Shaping a minibinder against a bacterial HEAT repeat protein

The target is a bacterial protein containing HEAT repeats, paired helices that stack side by side. The site runs across several of these helices, mixing hydrophobic patches with charged side chains.

Target sequence: MSSIVPFDVRERLLNQAKRYISDPGLVIAEKDQAIPLLLRALKLGELKLRREIVLLLGSFAKEDVYWPLYEIMCDPEEPDELRDQAALHLSVIGPFLDDPQAIIRKLIADLKSPDKDIRVRAILALGWEGNMGAVLSLIECLYDPDGEIQEVAVCALCNLKDSRVIGLLVDRMQRCSLDQKRAILFNLWRFRDKQKEVAEIYRKELECGEPSLRLDILILLGQLDNHTNHEGLYRSFLKDPNSKIRALALERLGVMKSIGLEQVLPFLDDPAMEVKRTAISIVQNYKKQ

Starting binder, 63 residues in three helices: MKKIRKRLFFRTFDPDDEDFQEYKDLLEKIVEAMEENWEVSKERKDAFWELLEEMEDLEDDDD

Backbone model:
Amino acid sequence: MSSIVPFDVRERLLNQAKRYISDPGLVIAEKDQAIPLLLRALKLGELKLRREIVLLLGSFAKEDVYWPLYEIMCDPEEPDELRDQAALHLSVIGPFLDDPQAIIRKLIADLKSPDKDIRVRAILALGWEGNMGAVLSLIECLYDPDGEIQEVAVCALCNLKDSRVIGLLVDRMQRCSLDQKRAILFNLWRFRDKQKEVAEIYRKELECGEPSLRLDILILLGQLDNHTNHEGLYRSFLKDPNSKIRALALERLGVMKSIGLEQVLPFLDDPAMEVKRTAISIVQNYKKQ
Amino acid sequence: MKKIRKRLFFRTFDPDDEDFQEYKDLLEKIVEAMEENWEVSKERKDAFWELLEEMEDLEDDDD
Repeated sequence: MSSIVPFDVRERLLNQAKRYISDPGLVIAEKDQAIPLLLRALKLGELKLRREIVLLLGSFAKEDVYWPLYEIMCDPEEPDELRDQAALHLSVIGPFLDDPQAIIRKLIADLKSPDKDIRVRAILALGWEGNMGAVLSLIECLYDPDGEIQEVAVCALCNLKDSRVIGLLVDRMQRCSLDQKRAILFNLWRFRDKQKEVAEIYRKELECGEPSLRLDILILLGQLDNHTNHEGLYRSFLKDPNSKIRALALERLGVMKSIGLEQVLPFLDDPAMEVKRTAISIVQNYKKQ
Repeated sequence: MKKIRKRLFFRTFDPDDEDFQEYKDLLEKIVEAMEENWEVSKERKDAFWELLEEMEDLEDDDD
């Protein structure tokens, strides 16, 4: 019975919801009357209207709003956009509930859901500024095998604006498995507002870290936005035992125009074909000038 | 490069969608109403201002 609404009642609910959308100040003034009405209308409207109702509901910091939005976030039959908006507004509401720790604990449990869509949205819901309770759990999401989960976890960690995150990640690398260390290193470049710190971490790893990760870290160093000049580092790798590392270092010095023709010529005689091909390409570019 | 952070909150909402401006207009009206309402905490007002700022950043990136 609760899922079936007579036509005239449906139209009155939708019209009243549209009244609140036209004048959101009524929502704030009439919140005790508006919330139950908007929750009923939320189940009846088309996507456009339902998005607007979720936004209006997000203006209330009440459990009566929170749990219906949580149900939308978790429902695979709901449109992706609406599930995302529900998760967003959970992040807006959560800090202001009477017991935000219960909410945080439940969302942290959802980070382990077998359903990737729930994991993504739990990350969205936890990613509000100053949420200290989620920091360590979001760091553990970097170990998720899914690259999208890793990416959204970094975005959420950035949105927390916790200055300790990079330091916590570095500390974790000292006491974790190689696979976990790799997961952290492979995601550090995504912290775009921390590029100097990340570049220094990568440089230290290239110098003192796991030899098996050296090529990957060198590739990741190239992912950083601009500006850090790694010429000396690349030169140090021109004699690396790994031919792929020599080839990559040579290529980058060539692109940067930081290696002269006479310095490239010996690499035409490198035993590895990929190094020879890189050297040939650089020499040919000089001849075209 | 701020695109990753902006895409966290509106990652499936297309700024070229014909409904984008109407949604932004509603958010602006809500923020304005909150500024006039004494019972809404500063922290909640700030959270909604942050949402509006994210939508404006999405518009700018498309331009």

All structures here are computed, and every shift in binding is a prediction, not a measurement. Each variant is built on the current lead, the best design so far, and judged against it.

We begin with R5H and S41P. The binder's Arg5, in helix 1, sits near the like-charged target Lys161, while loop residue Ser41 grazes target Phe96. The pair likely favors complex formation and becomes the current lead. The pose shifts, bringing His5 and binder Leu8 onto target Leu88, while Pro41 has no steady contact. Relief of charge repulsion may help, though neither mutation is tested alone.

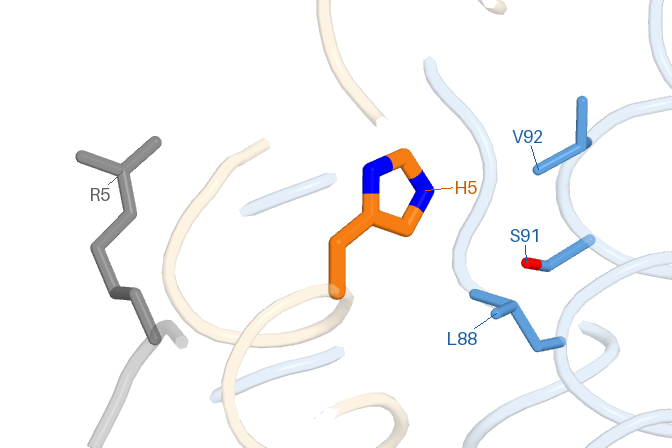
R5H near target Leu88, Ser91 and Val92, with the old binder laid onto the new pose, the old side chain gray, the new orange and target residues blue. Each close-up shows one of several predicted models, with close polar atoms joined by dashes; the discussion ignores those that don't recur across predictions.

Next come H5F and R44Q. His5 rests on target Leu88; Arg44, in helix 3, hydrogen-bonds to the target backbone at Gly58 and Ser59. The predicted grip neither tightens nor loosens, so the lead stands. Phe5 reaches target Leu124 and Trp128, but Gln44 loses the Gly58 bond and binder Leu8 leaves Leu88. Gains and losses may cancel.

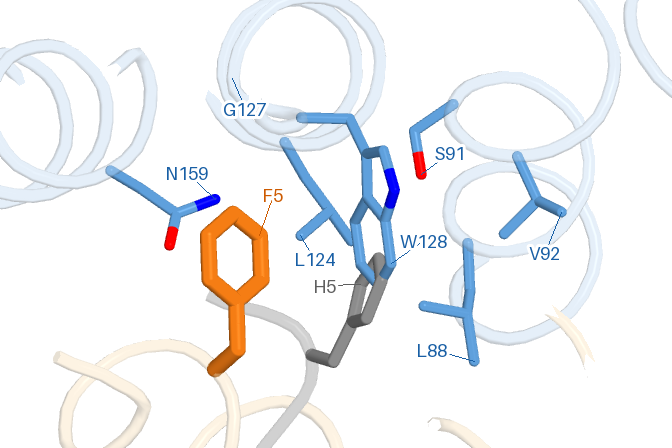
H5F among target Leu88, Leu124, Trp128 and Asn159.

I4V and F9L trim helix 1, where Ile4 touches target Leu124, Ala156 and Asn159, and Phe9 touches Leu88. Computed binding is flat, and neither is kept. Val4 still reaches Leu124 and Leu9 still reaches Leu88, so smaller hydrophobes seem adequate in this pose.

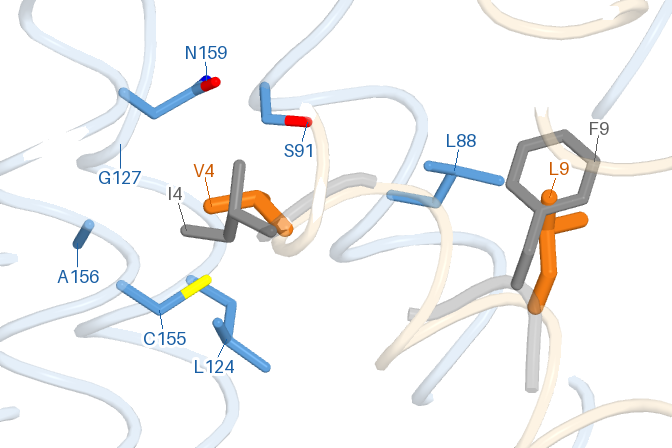
I4V and F9L with target Leu88, Leu124, Cys155 and Asn159.

K2S, L8Y and E43G arrive together. Lys2 brushes target Asn159, Leu8 lies against Ala87, Leu88 and Leu124, and Glu43 against Phe96. The trio likely favors complex formation by a wide margin and becomes the current lead. Tyr8 lies across target Asp84, Val120, Leu124 and Val152 and hydrogen-bonds to Glu148, Ser2 makes a backbone hydrogen bond to Asn159, and Gly43 hardly meets the target. Binder His5 also gains a bond to the Leu124 backbone. Tyrosine plausibly suits a nonpolar patch with an acidic rim, but the credit cannot be divided.

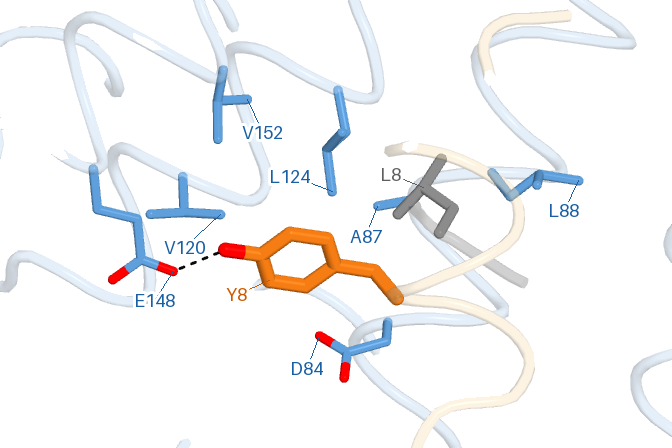
L8Y with target Asp84, Val120, Leu124, Glu148 and Val152.

F9L returns, now with R44W. Phe9 here contacts target Gln85, Leu88 and His89, and Arg44 retains its bonds to Gly58 and Ser59. The modelled grip loosens sharply, and the variant is dropped. Leu9 holds only Leu88, while Trp44 spreads onto target Ala61 and Ile93 but loses the Gly58 bond. Phe9 may matter more in this lead, or tryptophan may be too bulky.

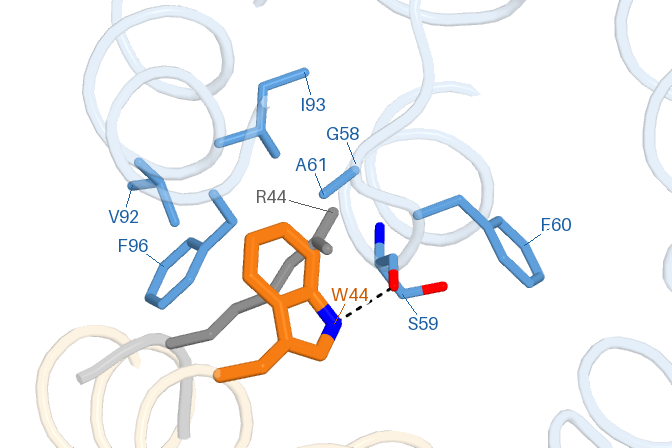
R44W against target Ser59, Phe60, Ile93 and Phe96.

S2Y, I4W and L26W introduce aromatic rings. Ser2 meets target Asn159, Ile4 meets Glu151, Val152 and Cys155, and Leu26, in helix 2, meets Ile21, Glu52 and Leu55. Predicted binding is far down, and the lead is unchanged. The variant cannot be placed reliably on the target, so crowding is only a guess.

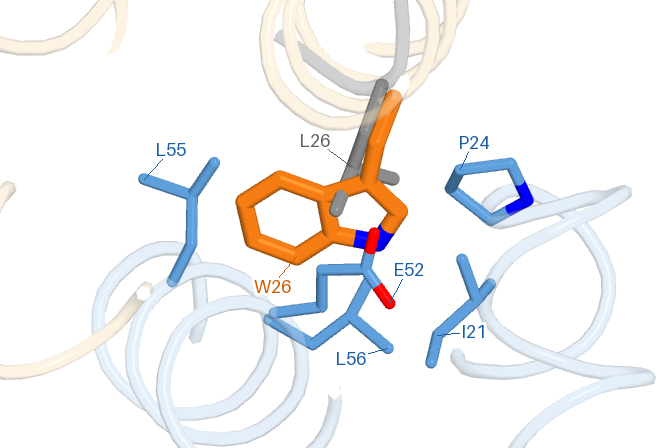
L26W laid onto the earlier design's pose, near target Ile21, Glu52 and Leu55.

Y8R alone replaces the tyrosine spanning target Val120, Leu124, Val152 and Glu148. It likely leaves complex formation unaffected, and Tyr8 stays. Arg8 forms salt bridges with target Asp84 and Glu148, which may offset losing Leu124 and Val152 and approaching the positive Arg121.

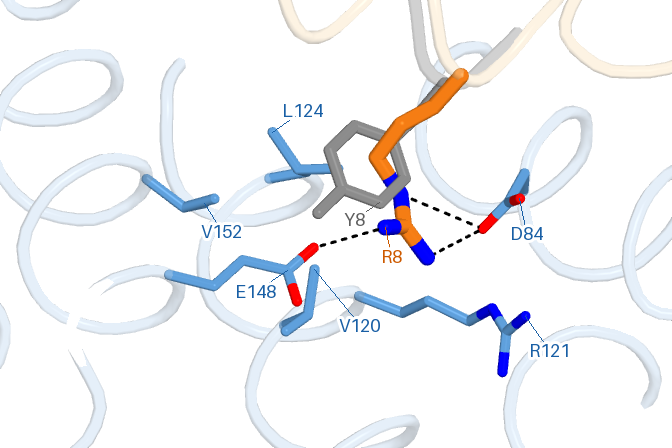
Y8R with target Asp84, Val120, Arg121 and Glu148.

L26I and K29R alter helix 2. Leu26 touches target Ile21, Glu52 and Leu55; Lys29 lies on Pro24 and bonds to the Ser22 backbone. The predicted grip loosens, and both are discarded. Arg29 preserves the lysine's contacts, whereas Ile26 loses Leu55, making the altered branching the likelier culprit.

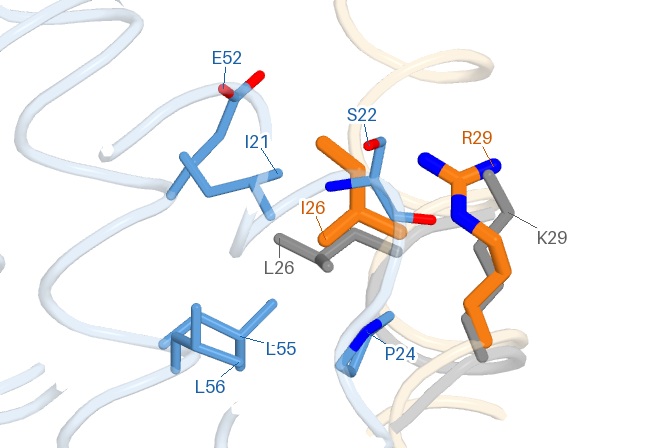
L26I and K29R beside target Ile21, Ser22, Pro24 and Leu55.

Then come F9A, K29Q and W38G. Phe9 sits against target Gln85, Leu88 and His89, Lys29 against Ser22 and Pro24, and loop residue Trp38 has no steady partner on the target. Computed binding falls steeply, so the lead holds. Ala9 loses its contacts and Gln29 its hydrogen bond. Either could be costly, and Gly38, still away from the target, might loosen the binder's own fold.

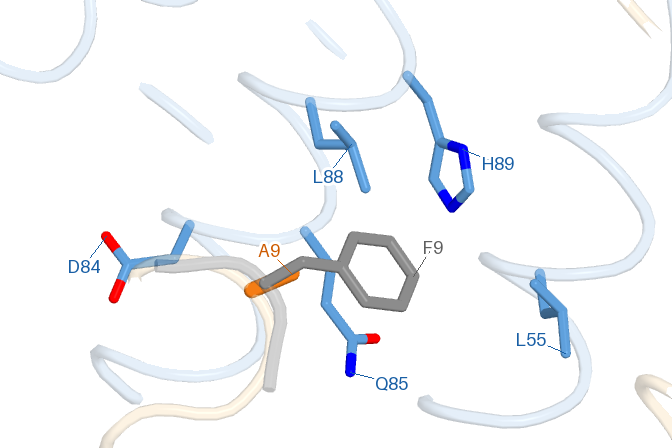
F9A near target Gln85, Leu88 and His89.

R44L replaces the arginine that bonds to the target's Gly58 and Ser59 backbone and touches Phe60 and Phe96. It likely favors complex formation and gives a new lead. Leu44 simply rests on Ser59 and Phe60. Fewer contacts do not explain a gain, but a compact hydrophobe may be cheaper to bury here than a flexible, charged chain.

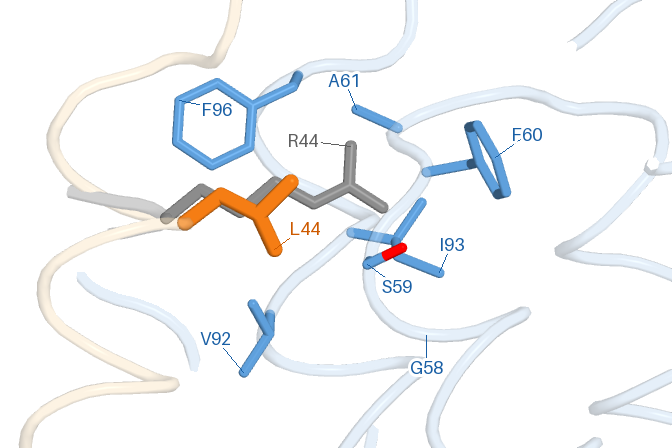
R44L with target Gly58, Ser59, Phe60 and Phe96.

H5K is paired with the reversion L44R. His5 contacts target Leu88, Leu124 and Gly127, and Leu44 contacts Ser59 and Phe60. The modelled grip loosens greatly, and the variant is set aside. The pose shifts, Arg44 recovers its backbone bonds, and Lys5 finds no steady partner. The drop exceeds the gain from R44L, suggesting that lysine also suits the nonpolar patch poorly.

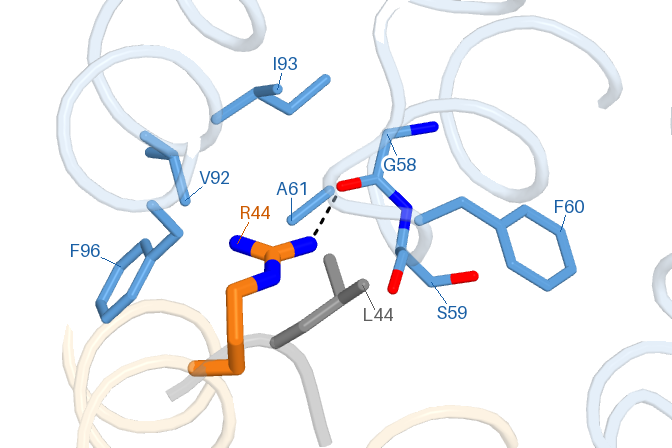
L44R beside target Gly58, Ser59 and Phe96.

N37V changes a binder loop residue that leans on target Ile28. Predicted binding is level with the lead, which keeps Asn37. Valine touches the same Ile28, so this peripheral spot appears to gain little from hydrophobicity.

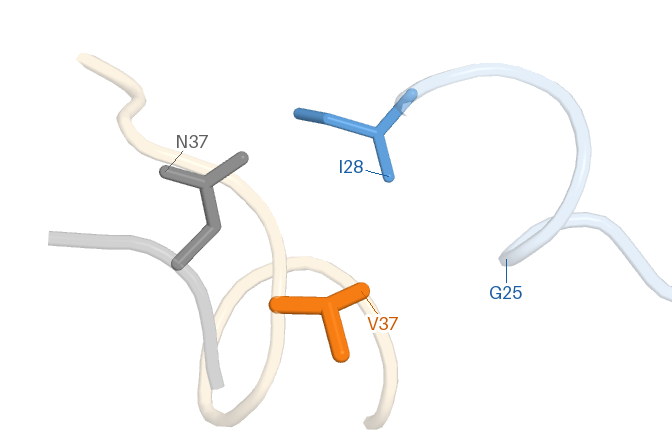
N37V next to target Gly25 and Ile28.

M1A and E22M follow. Met1 touches target Leu88, and Glu22, in helix 2, forms a salt bridge with Lys48 while sitting near Glu52. The pair likely disfavors complex formation strongly and is not kept. Ala1 loses its hold, Met22 lies against Lys48 and Glu52 without charge pairing, and binder Phe9 leaves Gln85. Both the missing hydrophobic contact and the missing salt bridge could contribute.

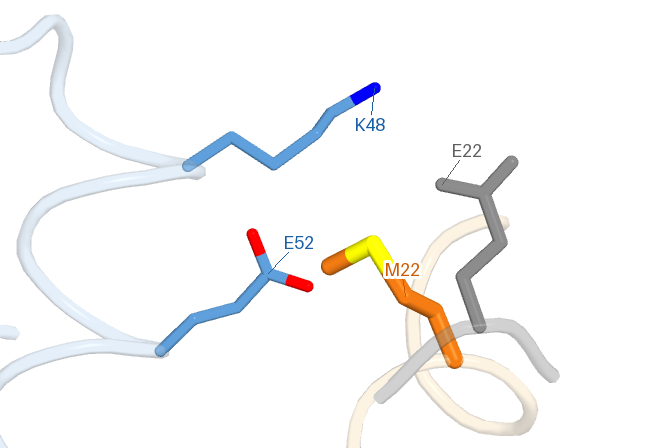
E22M with target Lys48 and Glu52.

In M1E with T12H, the outgoing Met1 rests on target Leu88, and loop residue Thr12 skims Glu81. The computed grip loosens, and the lead remains. His12 gains target Asp80, Glu81 and a hydrogen bond to Asp84, but Glu1 abandons Leu88 and binder Ile4 loses Leu124 and Cys155. The new polar contacts apparently cannot repay the lost packing.

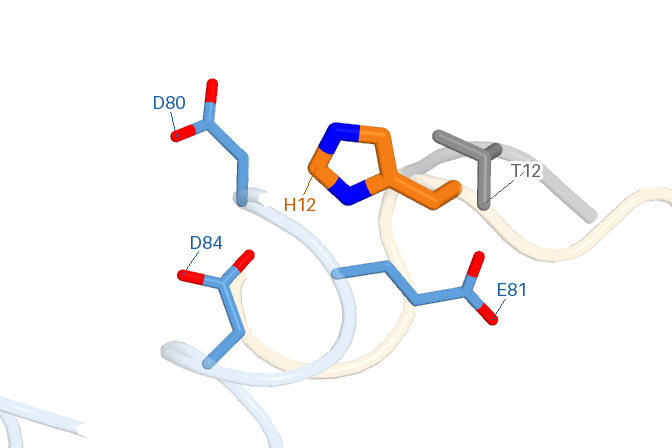
T12H near target Asp80, Glu81 and Asp84.

I30V and L44F shrink one side chain and enlarge another. Ile30, in helix 2, touches target Pro24, Leu55 and Leu56; Leu44 touches Ser59 and Phe60. Predicted binding is down, and neither is adopted. Val30 keeps only Pro24, while Phe44 extends to target Val92, Ile93 and Phe96. Losing both leucines may be the cost, although the ring could also fit poorly.

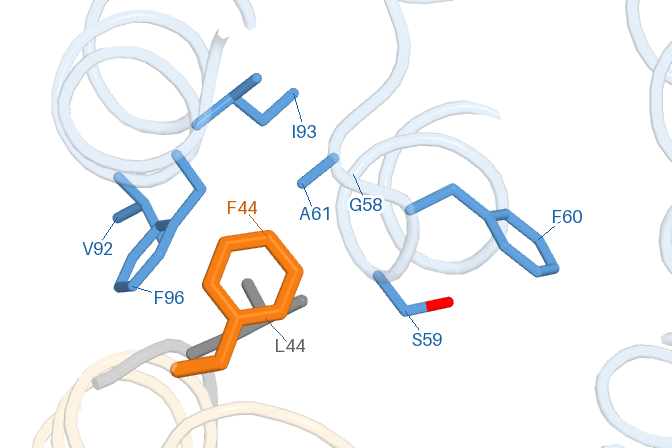
L44F among target Ser59, Phe60, Val92, Ile93 and Phe96.

The best design overall carries K2S, R5H, L8Y, S41P, E43G and R44L. It is predicted to bind far better than the start, with a confidently modelled interface.

Final sequence: MSKIHKRYFFRTFDPDDEDFQEYKDLLEKIVEAMEENWEVPKGLKDAFWELLEEMEDLEDDDD

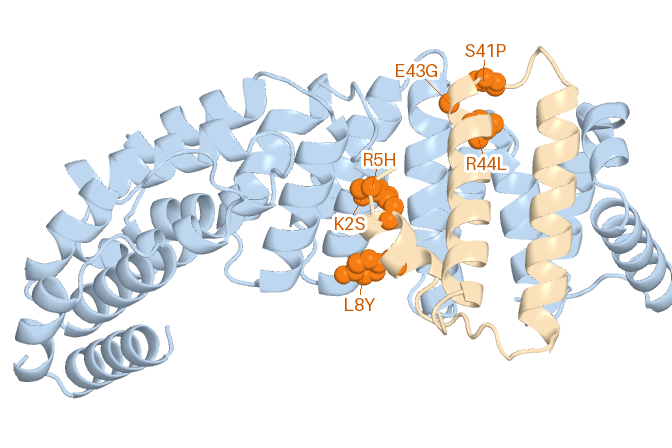
The final complex, target pale blue and binder pale orange, with side chains that differ from the start as orange spheres.

The predictions favor a binder that covers the target's Leu88 and Leu124 with Met1, Ile4, an uncharged ring at position 5, and Phe9. Position 8 takes tyrosine or arginine, either able to engage target Glu148. Along helix 2, they favor keeping Leu26 and Ile30 against target Leu55, flanked by Glu22 pairing with Lys48 and Lys29 bonding to Ser22. In helix 3, position 44 does best with leucine against target Ser59 and Phe60, the one gain traced to a single mutation.

The cautions come from combined mutations and are less certain. The predictions argue against a positive charge at binder position 5, large aromatics at 44 or jointly at 2, 4 and 26, and shortening the hydrophobes at 1, 9 and 30 in the final pose.